Side-chain replacements in a minibinder against a Floricoccus DUF1694 protein

The starting design is a 93-residue minibinder that lays its first helix and first strand against a DUF1694 domain-containing protein from Floricoccus. All structures and binding outcomes described here come from computation, and none has been measured.

Target sequence: METNLKNRIDMAANGEHRFNPDEQRKYLNTFRERVILIITYDDCMKKEVLSSFDKILEDIQSKYDDITVKINGTLPDDISMAYVKKAKDHNAAVTIVAEPWESTVFGIIIHSSKAVNIEHCDIYDQYKDILTTRETIKKKKESLWKKIFG

Starting binder sequence: GWSPRAEEDLLNIVRFAQELLRALRNHRELTIDPLEWDGDRVVAMRGRISSTDPARPRPLLVTIGADGDIRVRDGDREYRAPADNPDAFAPLN

In silico complex, binder last:
Amino acid sequence: METNLKNRIDMAANGEHRFNPDEQRKYLNTFRERVILIITYDDCMKKEVLSSFDKILEDIQSKYDDITVKINGTLPDDISMAYVKKAKDHNAAVTIVAEPWESTVFGIIIHSSKAVNIEHCDIYDQYKDILTTRETIKKKKESLWKKIFG
Amino acid sequence: GWSPRAEEDLLNIVRFAQELLRALRNHRELTIDPLEWDGDRVVAMRGRISSTDPARPRPLLVTIGADGDIRVRDGDREYRAPADNPDAFAPLN
Repeated sequence: METNLKNRIDMAANGEHRFNPDEQRKYLNTFRERVILIITYDDCMKKEVLSSFDKILEDIQSKYDDITVKINGTLPDDISMAYVKKAKDHNAAVTIVAEPWESTVFGIIIHSSKAVNIEHCDIYDQYKDILTTRETIKKKKESLWKKIFG
Repeated sequence: GWSPRAEEDLLNIVRFAQELLRALRNHRELTIDPLEWDGDRVVAMRGRISSTDPARPRPLLVTIGADGDIRVRDGDREYRAPADNPDAFAPLN
């Protein structure tokens, strides 16, 4: 019992993969230092986020190698599929997290395989200029809904 | 762009993979590797599934047959589900 606690503390202190289970689970099983971009669960459903995602992913891929798009598995199917398609169109790795931590508010996390140590990861902090540019995506979204569910 | 049929193929593959993760109980993540195409159809997904402790990803192959049936190979284990009922997948061996 006491030996097991000491071992856990020692392992956390001695590795790049420092053990912080609540933080890692909050970030969809991602080490915080590897996170490049965060999109909240609610923001994933916004028209401007969905329509801007291709451009944002291209920008991230121009700056970092080994990009993974992690998707909260509890997102509505039409939303998660749209992001899977976009990520695959850009040859990004995709991971679906089936049982995310219940107190997470994150819908999508884009991360590298290496530490990047980005302090402000929210999409509206990093890409506000792109997101304030309006696009007409209503027709696309209705068509996608019809194809997926109709 | 994606044809309507390819979108349906991807939806079926992902829904089935999520049901598989739920059935496996100790697995929390599915990583989707490059898709395999035949014309405008998605015919296979190679993936990796991971357990919660320790994280040990293992390969998963999901294929869609010409009849629309979904088949999964997870190492030596094989599963099949009808395309119209992904919840009903069952072991083949």

The binder's helix runs along a target helix, with Leu10, Leu11 and Val14 gathered around the target's Met81. At one end, binder Trp2 and Glu7 meet target Lys85, and Trp2 also reaches Asp89. At the other, binder Gln18 and Leu21 approach target Gly73, Ile96 and Ala98. The binder's strand pairs with a target strand, with backbone hydrogen bonds from Arg28, Leu30 and Ile32 to the target's Ala98, Ile96 and Val94, respectively.

Each variant carries a replacement in the binder and is compared with the baseline, the best design up to that point.

1. Were the binder to take on p.Leu21Phe, the predicted result would be a loss of binding. Leu21, on the helix, rests against target Ala98, and phenylalanine does the same. The larger, stiffer ring finds no new partner and may fit less comfortably, though the contacts alone do not explain the loss. Leucine stays.

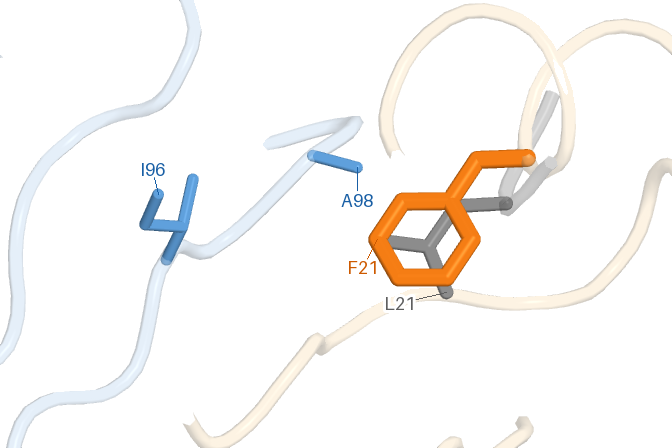
The p.Leu21Phe site beside target Ile96 and Ala98, with the old side chain in gray, the new one in orange and target residues in blue. Each close-up shows one of several predicted models, with close polar atoms joined by dashes; the text goes by what most predictions agree on, which may be fewer bonds.

2. The modelled effect of p.Gln18Lys is to improve engagement with the target. Gln18 hydrogen-bonds to the backbone of target Gly73 and touches Ile96. Lysine lies against Gly73, hydrogen-bonds to the Leu75 backbone and to Ser80, and forms a salt bridge with Asp77. Its ammonium group appears well matched to this cluster of oxygen atoms. Binder Leu21 picks up Ile96, while Glu7 loses its packing against Lys85. This variant becomes the baseline.

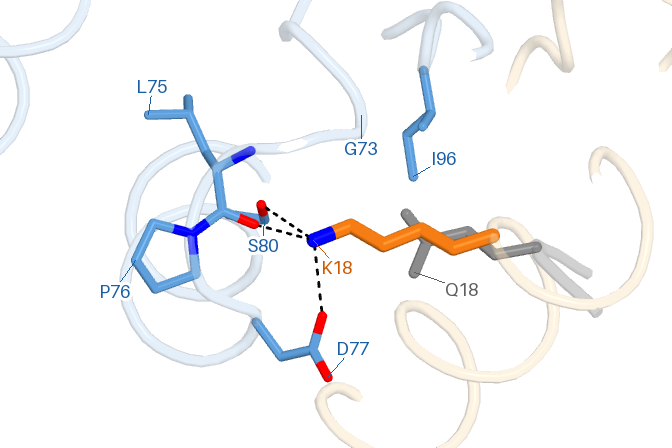
Close-up of p.Gln18Lys with target Gly73, Leu75, Asp77, Ser80 and Ile96.

3. With p.Leu30Phe in place, predicted binding rises. Either residue makes the same backbone hydrogen bond to target Ile96, and neighboring Glu29 loses a contact with target Val97, so the contacts leave the gain unexplained. The ring might steady the binder's own strand, but that is conjecture. Phe30 joins Lys18 in the baseline.

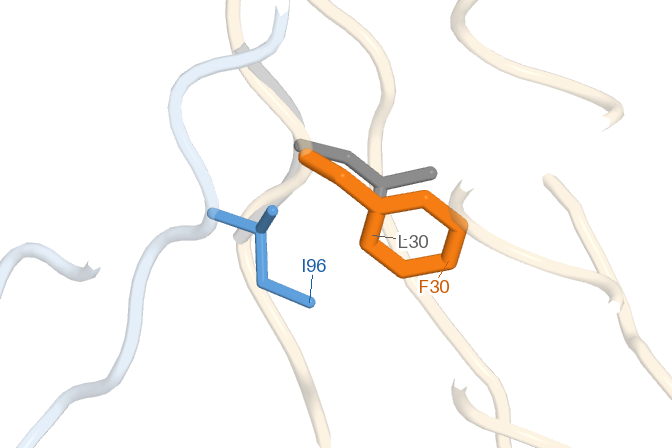
Close-up of p.Leu30Phe next to target Ile96.

4. Relative to the baseline, p.Leu10Gln is predicted to strongly disfavor complex formation. From the binder's helix, Leu10 nestles against target Met81, Val84 and Lys85, whereas glutamine only grazes Lys85. Binder Trp2 also loses its hydrogen bond to Asp89. A polar amide is probably a poor cover for this largely nonpolar patch, and the replacement is dropped.

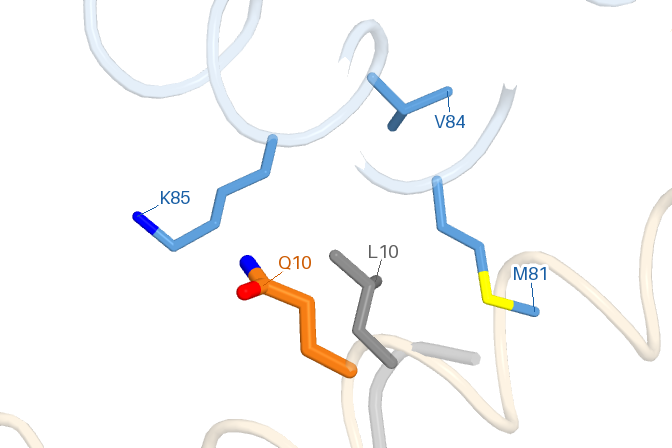
Position 10 in p.Leu10Gln, with target Met81, Val84 and Lys85.

5. For p.Leu10Arg, computed binding deteriorates sharply. Arginine still reaches target Met81 and Lys85, but it misses Val84 and brings its positive charge close to that of Lys85. The bonds from binder Glu7 to Lys85 and from Trp2 to Asp89 are lost, as is Ile32's packing on Lys88. A long side chain does not seem to substitute for a hydrophobic one, and Leu10 remains.

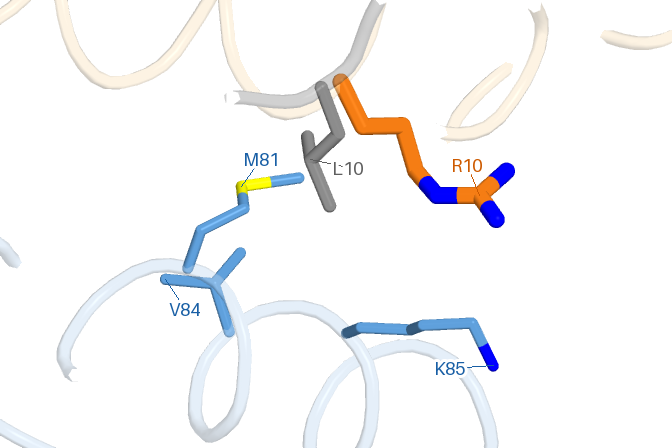
Close-up of p.Leu10Arg with target Met81, Val84 and Lys85.

6. Introducing p.Glu29Arg would leave predicted binding about the same. On the binder's strand, Glu29 forms a salt bridge with target Lys70, hydrogen-bonds to Asn29 and touches Thr95. Arginine merely leans on Asn29. Since even a charge reversal is tolerated, the salt bridge probably contributes little. The baseline is unchanged.

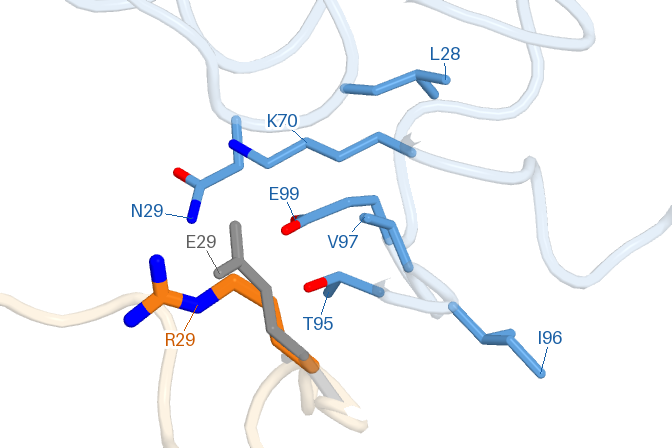
Close-up of p.Glu29Arg near target Asn29, Lys70 and Thr95.

7. The computed effect of p.Lys18Tyr is a large reduction in target engagement. Tyrosine keeps the contact with target Gly73 and the hydrogen bond to Ser80, and adds packing on Ile96. It gives up lysine's bonds to the Gly73 and Leu75 backbone and the salt bridge with Asp77, an acid that binder Arg15 also lets go. A bulky neutral ring seems unable to satisfy this polar site, so Lys18 is kept.

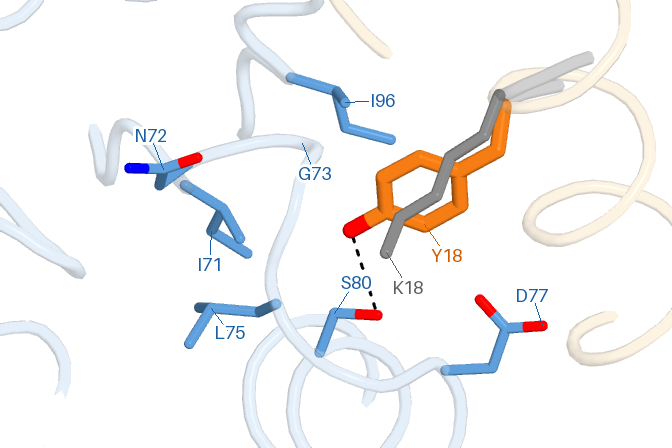
Close-up of p.Lys18Tyr with target Gly73, Leu75, Asp77, Ser80 and Ile96.

8. With p.Glu29Thr, modelled binding stays level. Threonine, a good strand former, sits against target Thr95 and Val97 and forgoes glutamate's polar links to Asn29 and Lys70. As with arginine, those links look dispensable. With nothing gained overall, Glu29 stays.

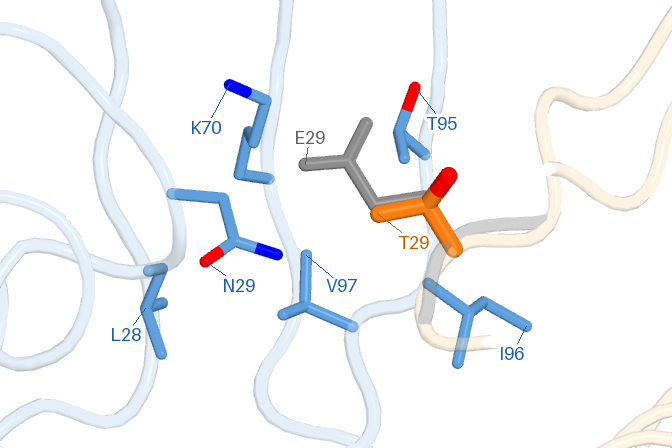
Close-up of p.Glu29Thr near target Asn29, Lys70, Thr95 and Val97.

9. In the prediction, p.Arg28Leu seems to leave complex formation unaffected. Leucine preserves the strand's backbone bond to target Ala98 and removes a positive charge from the vicinity of target Arg25. The binder also shifts, bringing its Leu11, Leu24 and Pro54 against target Asp78, Ile9 and Phe19, respectively. That movement makes it hard to judge the charge change on its own. The variant is not adopted.

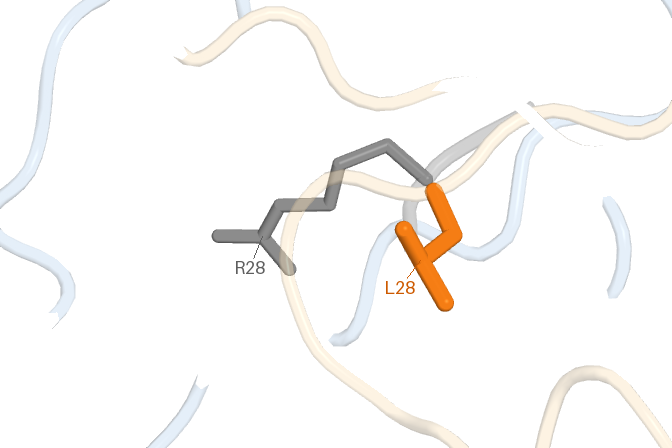
The p.Arg28Leu site with the old binder laid onto the new pose, where no target residue is close enough to be drawn.

10. For p.Thr31Phe, predicted binding holds steady. Thr31, on the strand, hydrogen-bonds to target Thr95, and phenylalanine packs against it instead. Binder Glu29 takes up a hydrogen bond to Thr95, and Leu35 replaces Ile32 in packing on target Lys88. These exchanges may roughly cancel, and threonine is retained.

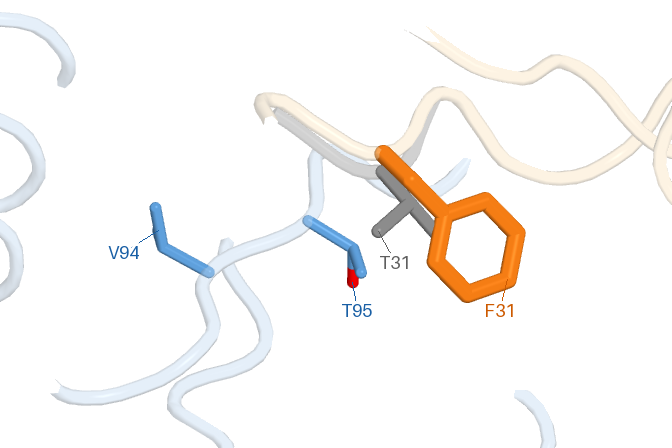
Close-up of p.Thr31Phe beside target Val94 and Thr95.

11. Were the binder to carry p.Lys18Thr, a loss of binding would be expected. Threonine touches only target Ala98 and is presumably too short to reach lysine's partners. Binder Arg22 steps in with hydrogen bonds to the Gly73 and Ala98 backbone, but Leu10, Leu21 and Thr31 lose contacts with Lys85, Ala98 and Thr95, respectively. Lysine stays in the baseline.

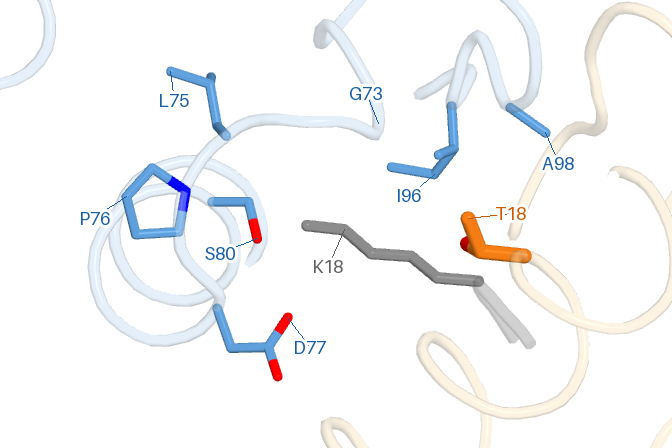
Close-up of p.Lys18Thr with target Gly73, Leu75, Asp77, Ser80 and Ala98.

12. The predicted effect of p.Lys18Arg is reduced engagement. Arginine preserves the salt bridge with target Asp77 and the backbone bonds to Gly73 and Leu75, but loses the Ser80 hydrogen bond and the packing on Gly73. Positive charge alone therefore seems insufficient, and lysine's compact tip may fit where a broad, flat guanidinium cannot do as well. Lys18 is retained.

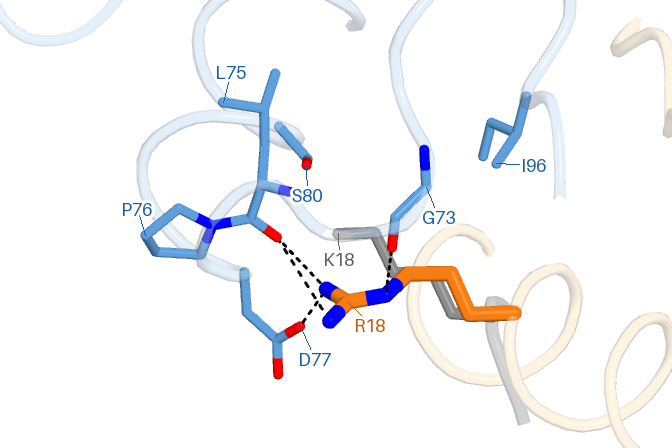
Close-up of p.Lys18Arg with target Gly73, Leu75, Asp77 and Ser80.

13. With p.Arg15Gln in place, computed binding is about level. Arg15, roughly a helical turn from Lys18, lies against target Asp77 and forms a salt bridge with it. Glutamine keeps the contact and offers a hydrogen bond instead. With Lys18 already pairing with that acid, a neutral donor may be enough here. The baseline keeps Arg15.

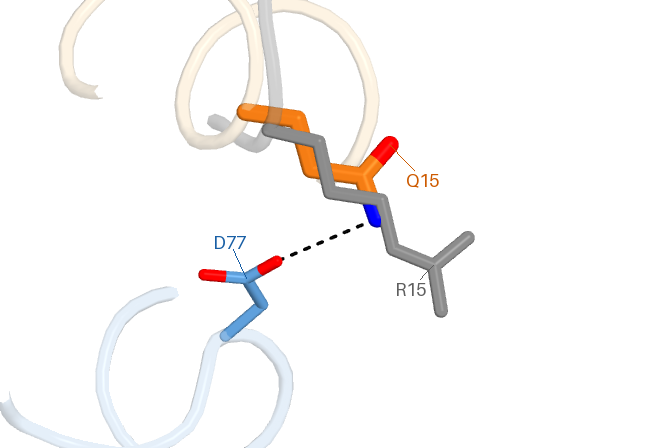
Close-up of p.Arg15Gln next to target Asp77.

14. Compared with the baseline, p.Leu10Asp strongly disfavors the modelled complex. Aspartate makes no lasting contact with the target, even with the oppositely charged Lys85, and the bonds from binder Trp2 to Asp89 and Arg15 to Asp77 disappear. Neutral, positive and negative polar residues have now all fared badly here, which points to leucine's hydrophobic packing on Met81 and Val84 as what counts. Leu10 stays.

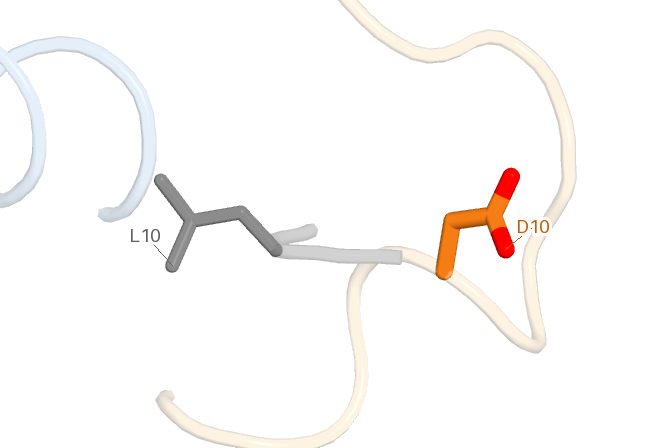
The p.Leu10Asp site with the old binder laid onto the new pose and no target residue near enough to be drawn.

15. For p.Val14Ala, predicted binding declines. Alanine still touches target Met81, but binder Leu10 loses Val84 and Arg15 parts from Asp77, while Leu11 and Lys18 gain packing on Asp78 and Asp77, respectively. Valine's extra bulk probably fills the space between the helices and keeps its neighbors seated. The replacement is not carried forward.

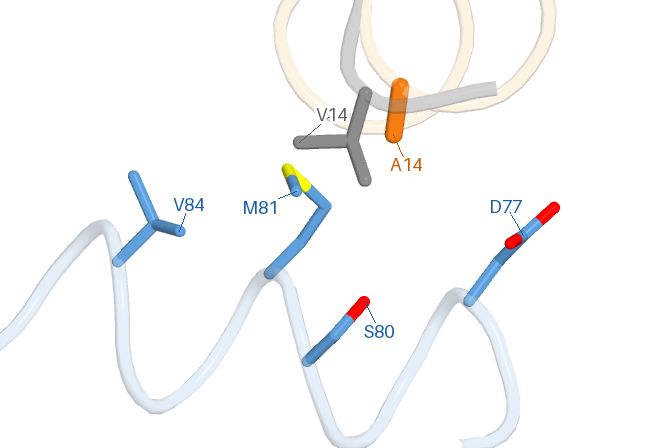
Close-up of p.Val14Ala with target Asp77, Ser80, Met81 and Val84.

16. Taking on p.Trp2Arg would bring no appreciable change in predicted binding. From the N-terminal loop, Trp2 rests on target Lys85 and hydrogen-bonds to Asp89. Arginine holds neither, and binder Leu10 slips off Val84. The tryptophan thus looks peripheral, and the loss of its hydrogen bond is unlikely to explain the results at position 10. The baseline stands.

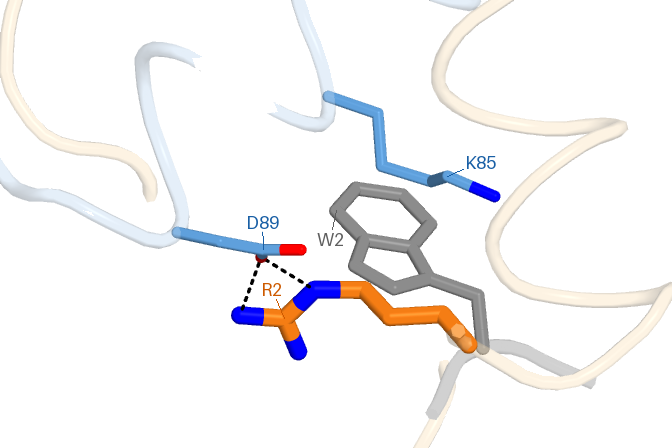
Close-up of p.Trp2Arg near target Lys85 and Asp89.

17. The modelled effect of p.Ile32Arg is a severe reduction in engagement. Ile32 sits among target Val84, Lys88, Val94 and Ile96, where helix meets strand, and its backbone bonds to Val94 and Lys88. With arginine, the binder cannot be placed reliably, so no new contacts can be described. A long, charged side chain is probably incompatible with this mostly hydrophobic pocket. Isoleucine is kept.

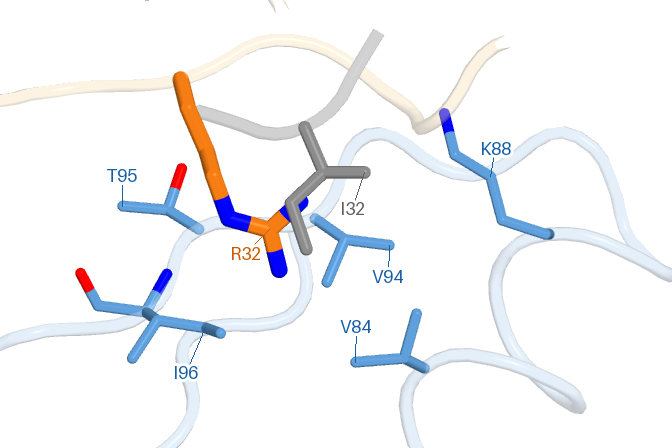
The p.Ile32Arg variant laid onto the earlier design's pose, with target Val84, Lys88, Val94 and Ile96.

The best design overall is p.Gln18Lys/p.Leu30Phe. It is predicted to bind far better than the starting design, and its interface is modelled with confidence.

Final binder sequence: GWSPRAEEDLLNIVRFAKELLRALRNHREFTIDPLEWDGDRVVAMRGRISSTDPARPRPLLVTIGADGDIRVRDGDREYRAPADNPDAFAPLN

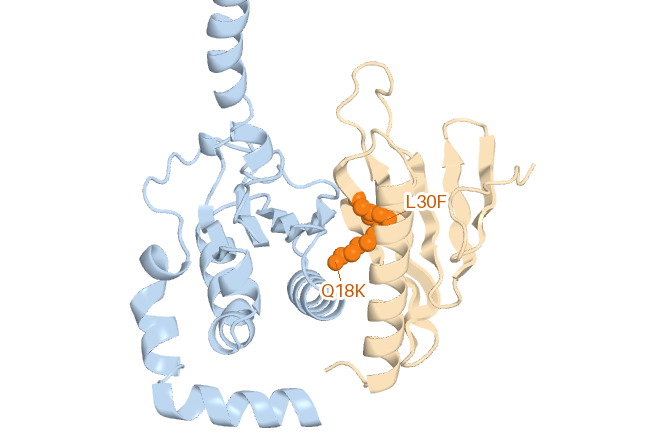
The whole final complex, with the target in pale blue, the binder in pale orange and the side chains that differ from the start as orange spheres.

Against this target, the predictions favor a helix and a paired strand anchored by aliphatic side chains. Binder Leu10 and Val14 cover the helical face around target Met81, and Ile32 fills the pocket lined by Val84, Val94 and Ile96. At binder position 18 they favor lysine, which alone among the residues tried engages the Gly73 and Leu75 backbone, Asp77 and Ser80 together. They also prefer phenylalanine to leucine at 30 and the reverse at 21, for reasons the contacts do not reveal.

Binder positions 2, 15, 28, 29 and 31 tolerate the replacements tried, and the strand seems to depend more on backbone pairing and Ile32 than on its polar side chains. The predictions argue against polar or charged residues at 10, arginine at 32, a smaller side chain at 14, and shortening or enlarging the lysine at 18, even when its charge is preserved.